User: Which surface does my minibinder cover on this putative beta-lactamase-inhibitor-like PepSY-like domain-containing protein?

Target: MKPYYLITTIFAAFMATVGQANAEEKALSKHEVPKAVIEAFEKAHPNAKGVKFEEETFEGKKAYEAEYKEHGKEYEFLYGADGVLLQTEETIDAKTLPQPVVEAISKAYPKATIKEAEKVMKPDGTVTGYEVEIRTEGKKLEIELDTSGKILKTERE

Starting binder: DEDDEDDDERNLRVVNLYLPFYNMIRTDDESGFSEEEKEELIAKMYRAYRSGDEERLIELFRRFLSR

This is the structural model for those sequences.
């Protein structure tokens, strides 16, 4: 099954689905976000500035993402409607990508250059995968991989 | 502006050298390197990439090309 190219934001939706990415990511204003999510996020990140919110689908249910930058790094937090944290992502230095991850990208996309990398984590901080933005053959792609370098999804940006 | 992106830019440049170098070594059938020699070279190159050592990475790849 080949990934589909969509005009999608670079939000790191860590979804283990292989099908078509027709689930819409919808930008939300703060008042459109469930109060439980806002309360949980602001309690955990009281100094976050310029926070952007989105609605998306995660494991078949609506979920809400809060994203902001701090000291040049991007942080993303995915919540259920009840304000329970489901997943986090943050920008990493590309040199910290595991060897199987970089080698999987090299094999699958021989002409790729890496533009950005993020790690994906459970709420307890356990790393579950990586999202890597590449440029190849005039296209920008976002590659989702697990920690062993298995490519889970590829999206065009 | 040296501090803003110097390390990040270097590290991106180094990983973007590692990607093609790895693939060229992996698919090579002309150099005379054994699979063991390739694995050893790749391991050294990976360590250079992890440390952001561009010069070392290029030096290691030139050893491959010289055969």
């Amino acid at each position: 099954m080949k990934p589909y190219y969509l005009i999608t934001t670079i939000f790191a939706a860590f979804m283990a689905t292989v099908g078509q990415a027709n689930a819409e990511e919808k930008a939300l204003s703060k008042h459109e976000v469930p109060k439980a999510v806002i309360e949980a996020f602001e309690k955990a990140h009281p100094n976050a500035k310029g926070v952007k919110f989105e609605e998306e689908t995660f494991e078949g249910k609506k979920a809400y993402e809060a994203e902001y930058k701090e000291h040049g790094k991007e942080y993303e937090f995915l919540y259920g409607a009840d304000g329970v944290l489901l997943q986090t992502e943050e920008t990493i230095d590309a040199k910290t990508l595991p060897q199987p991850v970089v080698e999987a990208i090299s094999k699958a996309y021989p002409k790729a250059t890496i533009k950005e990398a993020e790690k994906v984590m459970k709420p307890d901080g356990t790393v579950t995968g990586y999202e890597v933005e590449i440029r190849t053959e005039g296209k920008k792609l976002e590659i989702e991989l697990d920690t062993s370098g298995k490519i889970l999804k590829t999206e065009r940006e | 502006d040296e501090d803003d992106e110097d390390d990040d830019e270097r590290n991106l440049r180094v990983v973007n050298l590692y990607l093609p170098f790895y693939n060229m070594i992996r698919t090579d059938d002309e150099s005379g390197f054994s699979e063991e020699e390739k694995e050893e070279l790749i391991a050294k190159m990976y360590r250079a990439y992890r440390s952001g050592d561009e010069e070392r990475l290029i030096e290691l790849f030139r050893r491959f090309l010289s055969r």

Reply: Two binder helices cover target residues D93 to K115, including the V102 to K107 helix and the strand carrying I114. All structures and binding effects here are computed predictions, not laboratory measurements. Each mutant is compared with the reference, the best design so far.

User: What do the binder edits L19M and Y22L do?

Reply: In helix 1, L19 touches target V102, S106 and I114, while Y22 lies against E103, S106 and K107. Predicted affinity is lower. M19 adds target I105, but L22 keeps only E103, so lost ring coverage may be the cost.

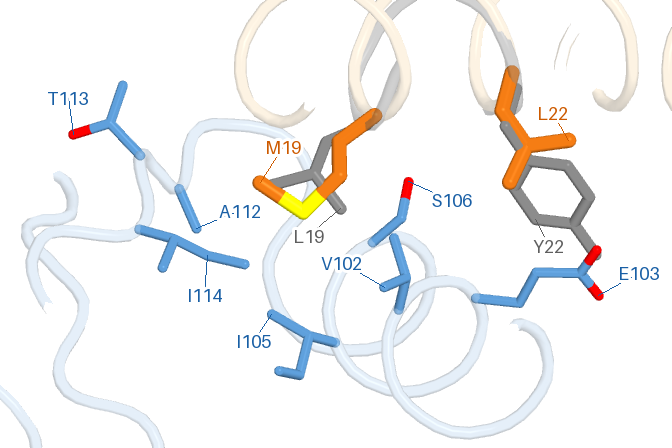
L19M and Y22L near target V102, E103 and I114, with old side chains gray, new ones orange and target residues blue. Dashes in these pictures mark polar contacts in a single prediction; the discussion ignores those that don't recur across predictions.

User: And Y18F with N23A?

Reply: Y18 touches target V102 and hydrogen-bonds to E103; N23 grazes S106, K107 and P110. Predicted affinity is far lower. F18 keeps only V102, while A23's backbone bonds to S106. Two polar groups go together, leaving the cause unresolved.

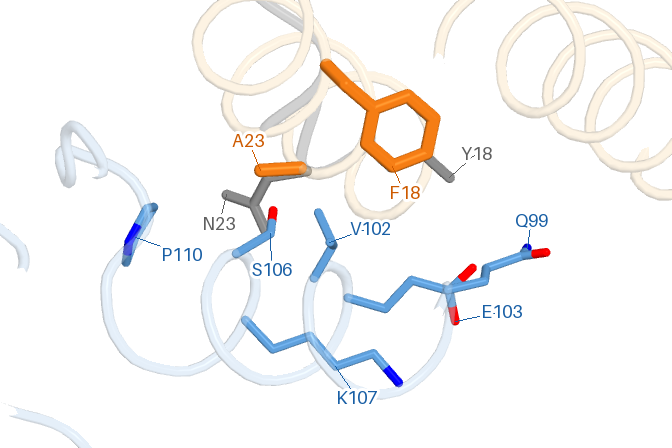
Y18F and N23A near target V102, E103 and S106.

User: What about V15L and Y22W?

Reply: V15 rests on target I114, and Y22 on the target helix. This mutant has lower predicted affinity. L15 adds target A94 and V102, and W22 bonds to E103, but binder helix 2 loses contacts, perhaps displaced by the added bulk.

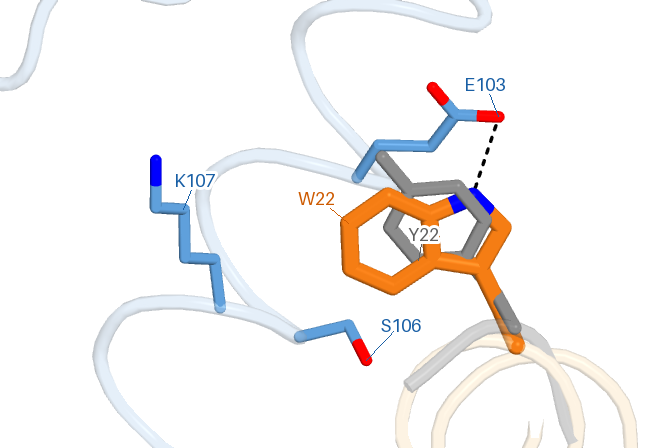
Y22W beside target E103, S106 and K107.

User: V15D with S51E?

Reply: V15 meets target I114; S51, in helix 2, has no steady partner. Predicted affinity is much lower, and the binder cannot be placed reliably. A carboxylate beside hydrophobic I114 is a plausible cause.

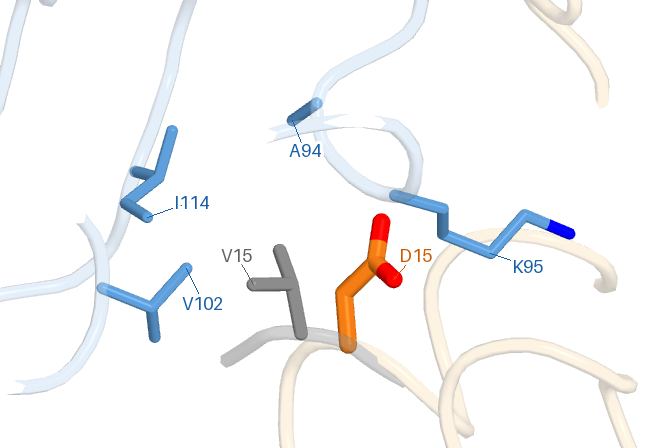
V15D near target A94, V102 and I114.

User: How do L12I and Y22M fare?

Reply: L12 touches target I114, and Y22 spans E103, S106 and K107. Predicted affinity ends up far lower, with no dependable pose to explain it. Isoleucine's weaker helix preference or the missing ring could contribute.

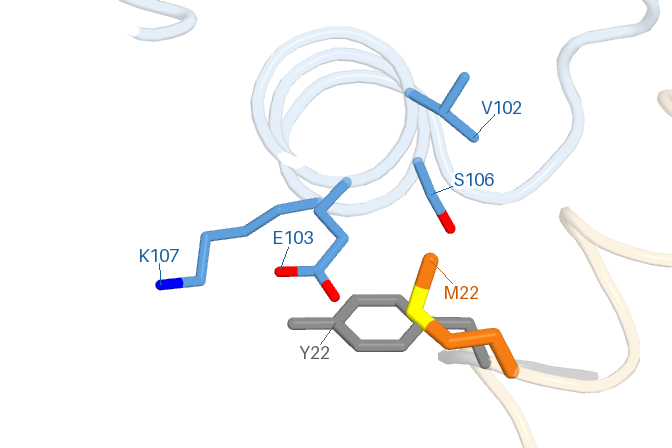
Y22M near target E103, S106 and K107.

User: Y22S and R50K?

Reply: Y22 covers the target helix, while R50 hydrogen-bonds to the backbone of target K95 and T96. The pair gives far lower predicted affinity. S22 only brushes S106, and K50 loses T96. Serine is probably too small to replace the ring.

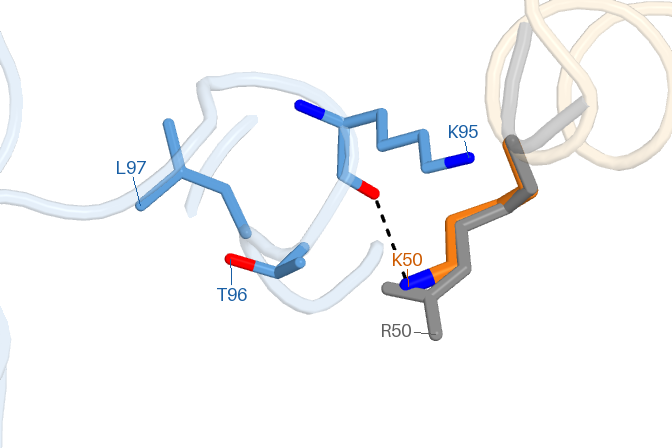
R50K beside target K95 and T96.

User: What happens with L12Y and R26W?

Reply: L12 contacts target I114, and R26 contacts K107. Predicted affinity is lower. W26 keeps K107 and Y12 adds A94, K115 and E116, but binder N11 loses target D93. The larger tyrosine may shift that end of the helix.

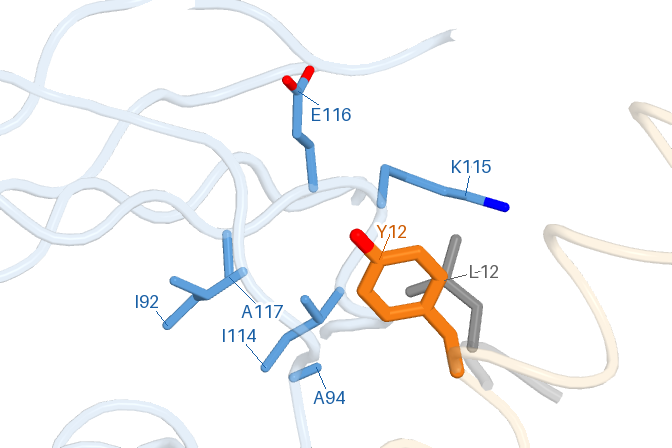
L12Y among target A94, I114, K115 and E116.

User: N23H plus R50F?

Reply: N23 skims target S106, K107 and P110; R50 bonds to the K95 and T96 backbone. Predicted affinity comes out lower. H23 gains contact with S106 and P110, but F50 loses T96, and binder Y46 loses its bond to target Q99. Those helix 2 losses may outweigh the gains.

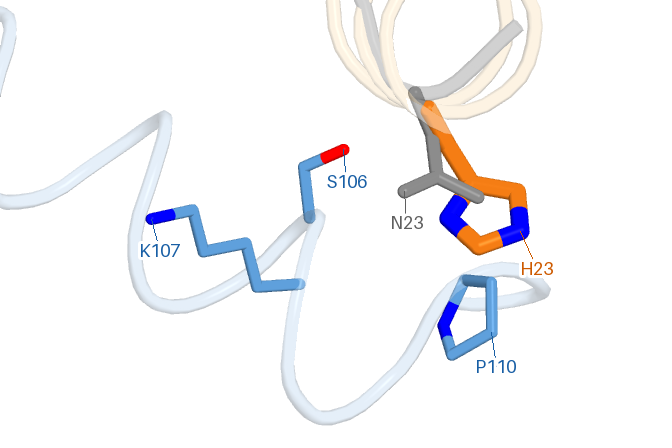
N23H near target S106 and P110.

User: N11S with R50Q?

Reply: N11 bonds to target D93 and touches K95, while R50 holds the K95 and T96 backbone. Predicted affinity is higher, making this the reference. S11 keeps the D93 bond, Q50 only grazes K95, and binder L12 gains target K115. The contacts hardly explain the gain, though less positive charge near K95 might help.

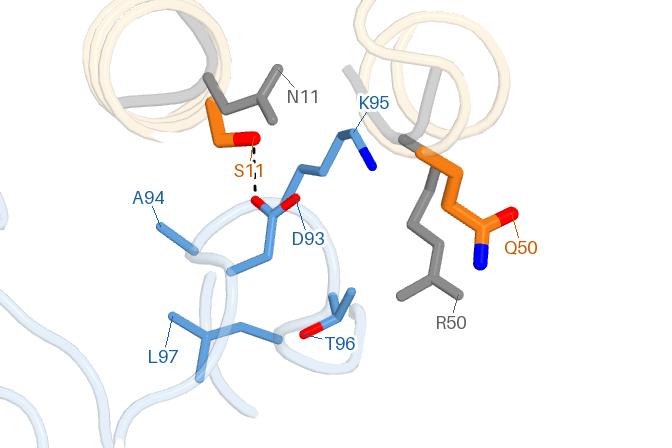
N11S and R50Q near target D93, K95 and T96.

User: From there, Y22L and Q50R?

Reply: Y22 lies across target E103, S106 and K107, and Q50 grazes K95. This gives lower predicted affinity. R50 regains target T96, but L22 touches only E103, which binder Y18 loses. Leucine again seems to cover too little.

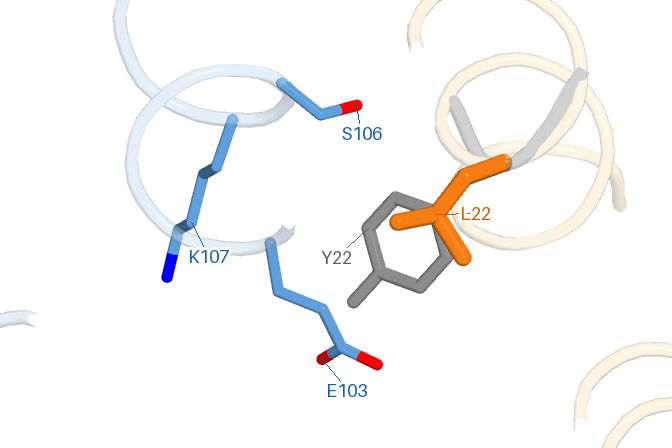
Y22L beside target E103, S106 and K107.

User: L19M with Q50R?

Reply: L19 sits on target V102, S106 and I114, with Q50 just reaching K95. Predicted affinity is lower. M19 adds target I105 and T113, and R50 bonds to T96, while binder Y22 loses S106. Both mutants restoring arginine fall behind, suggesting that glutamine suits this position better.

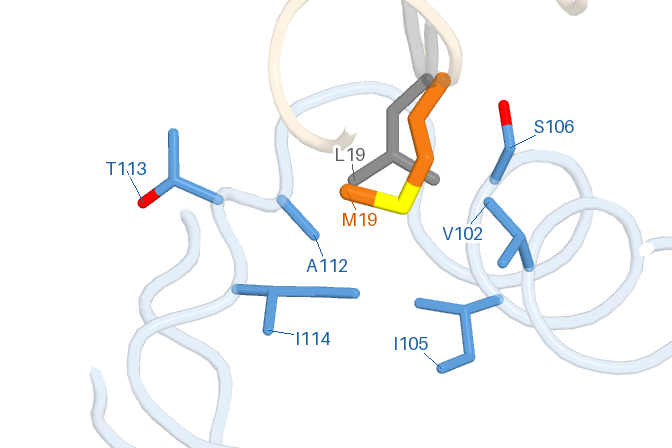
L19M among target V102, I105, T113 and I114.

User: And L19M with Y49L?

Reply: L19 bridges the target's helix and strand; Y49 bonds to the backbone of target A94 and L97 and touches K95 and V102. Predicted affinity is higher, and both edits join the reference. M19 adds target A112, L49 touches only K95, and binder N23 bonds to the S106 backbone. A smaller residue 49 may let the helices settle differently, though neither edit is tested alone.

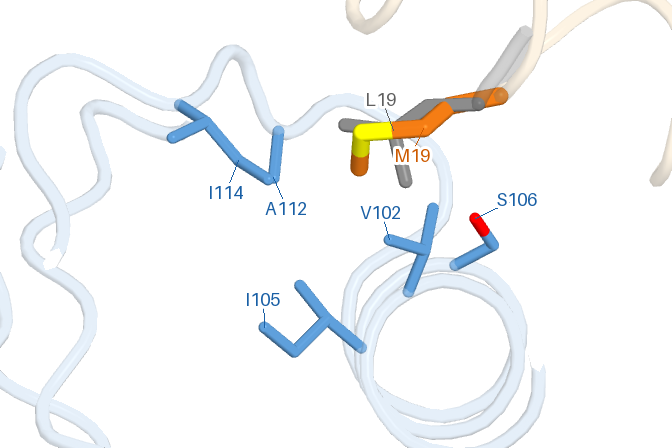
L19M among target V102, S106, A112 and I114.

User: What of Y18N and Q50G?

Reply: Y18 covers target V102 and E103, while Q50 has no firm contact. Predicted affinity is far lower, and no trustworthy pose emerges. Losing the ring may uncover V102, and glycine may loosen helix 2.

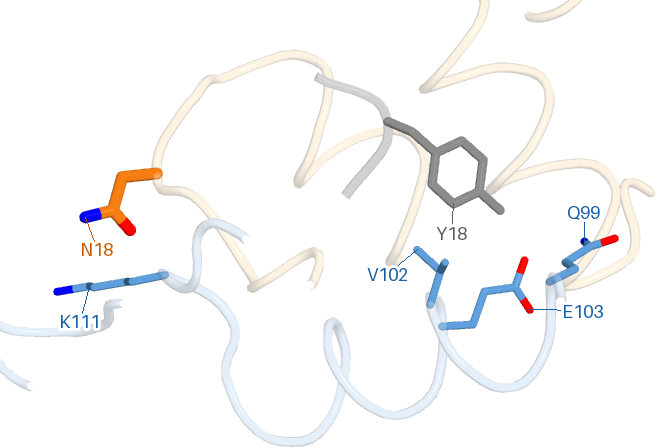
Y18N laid onto the reference's pose, near target V102 and E103.

User: D8Y and Y18H?

Reply: D8 sits near the like-charged target D93, and Y18 against V102 and E103. The result is much lower predicted affinity. Y8 reaches target T91, but H18 scarcely meets V102. A smaller, more polar ring probably suits that valine poorly.

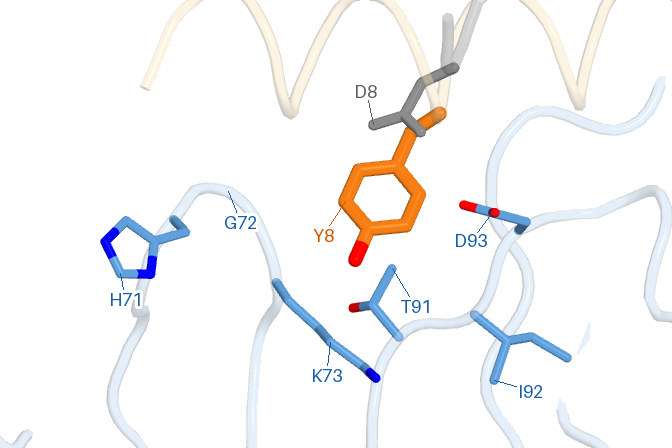
D8Y near target T91 and D93.

User: R26K with Y46L?

Reply: R26 leans on target K107. Y46 touches target P98, Q99 and V102 and bonds to the L97 and P98 backbone. Predicted affinity is far lower. K26 has no stable contact and L46 keeps only Q99, so both helices appear to lose an anchor.

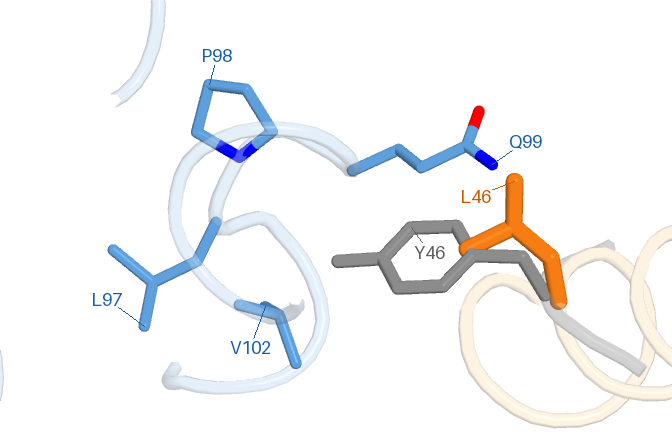
Y46L beside target L97, P98, Q99 and V102.

User: V14N and Y18F?

Reply: V14 has no steady partner, while Y18 touches target V102 and bonds to E103. Predicted affinity is essentially unchanged, and the reference stays. N14 remains unengaged and F18 keeps V102. Here the ring seems to matter more than its hydroxyl, which casts suspicion on N23A earlier, although that reference differs.

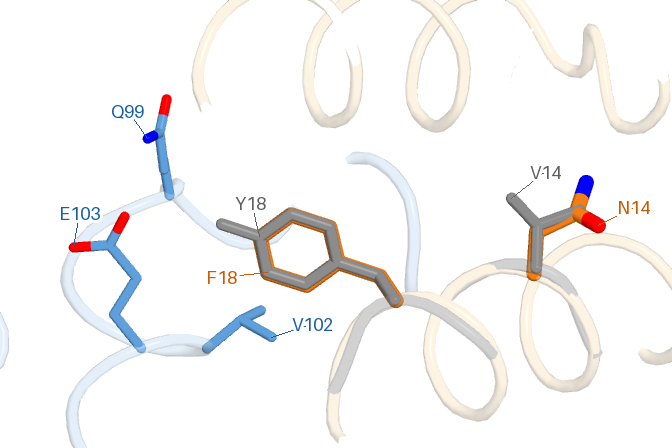
Y18F and V14N with target Q99, V102 and E103.

User: How about L12Q and L49W?

Reply: L12 nestles against target A94, I114 and K115, and L49 against K95. Predicted affinity is much lower, leaving the pose uncertain. Glutamine may weaken the hydrophobic packing, or tryptophan may crowd the interface.

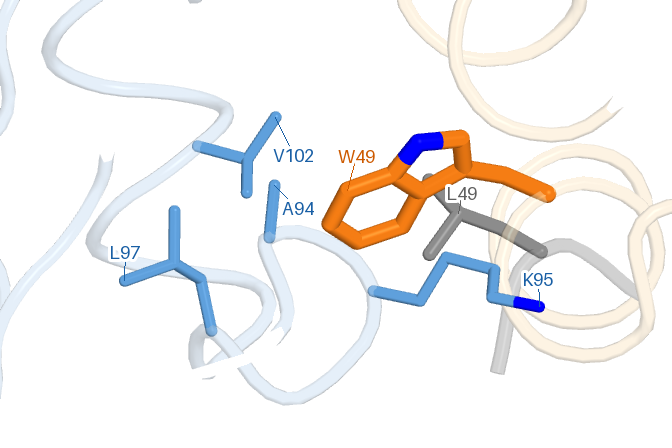
L49W near target A94, K95, L97 and V102.

User: D8L with S11P?

Reply: D8 lies near target D93, and S11 bonds to D93 and K95. This mutant's predicted affinity is lower. L8 finds no lasting contact, and P11 loses both bonds. Proline lacks a hydroxyl and can distort helices, which may outweigh any relief of charge repulsion.

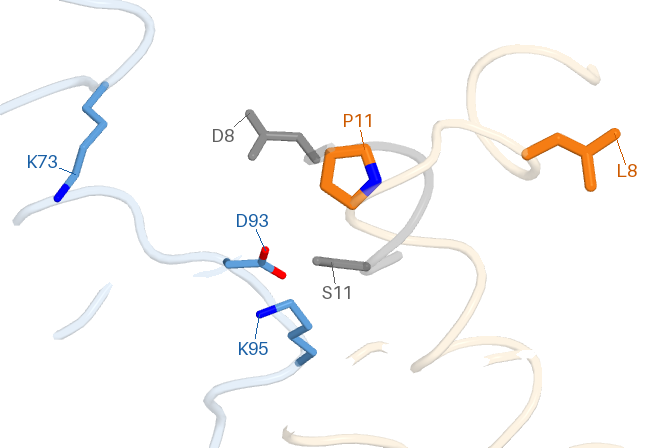
S11P and D8L near target K73, D93 and K95.

User: N16W and M19I?

Reply: N16 touches target T113 and bonds to the I114 backbone; M19 contacts V102, S106, A112 and I114. Predicted affinity is far lower. W16 keeps its contacts, while I19 loses V102 and A112. Branched isoleucine may lack the reach, though the tryptophan could also contribute.

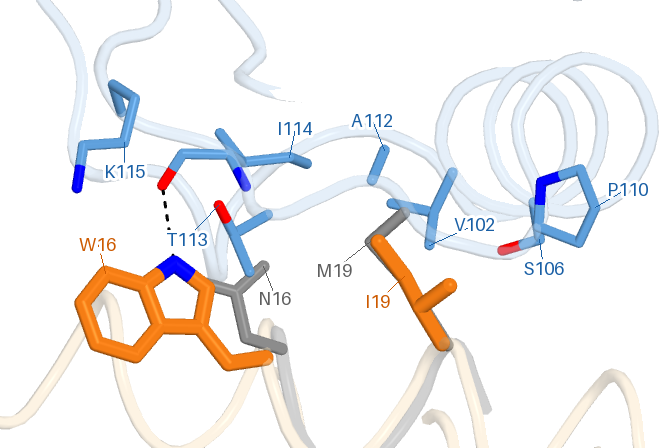
M19I and N16W near target V102, A112, T113 and I114.

User: Which design is best overall, and what does this target want?

Reply: The best carries N11S, L19M, Y49L and R50Q, with far higher predicted affinity than the start.

Final binder: DEDDEDDDERSLRVVNLYMPFYNMIRTDDESGFSEEEKEELIAKMYRALQSGDEERLIELFRRFLSR

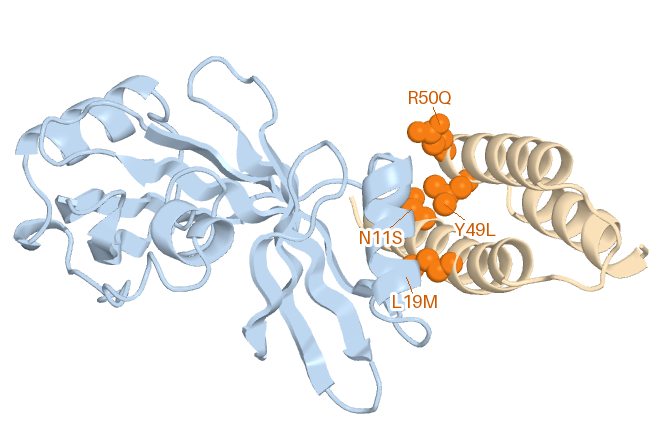
The final complex, target pale blue and binder pale orange, with side chains that differ from the start as orange spheres.

The predictions favor nonpolar binder residues L12, V15 and M19 over the target patch of A94, V102 and I114, with aromatic rings at 18 and 22 along the target helix. Around them, they favor hydrogen bonds from binder S11, N16 and N23, and R26 against target K107. In helix 2, they favor Y46 bonding to the target backbone, alongside leucine at 49 and glutamine at 50.

Since the edits come in pairs, each preference is an inference. The predictions argue against polar or charged residues at 12 and 15, small or nonaromatic replacements at 18, 22 and 46, tryptophan at 49, and proline or glycine within the helices. Extra contacts at one position are worth little if others lose their hold.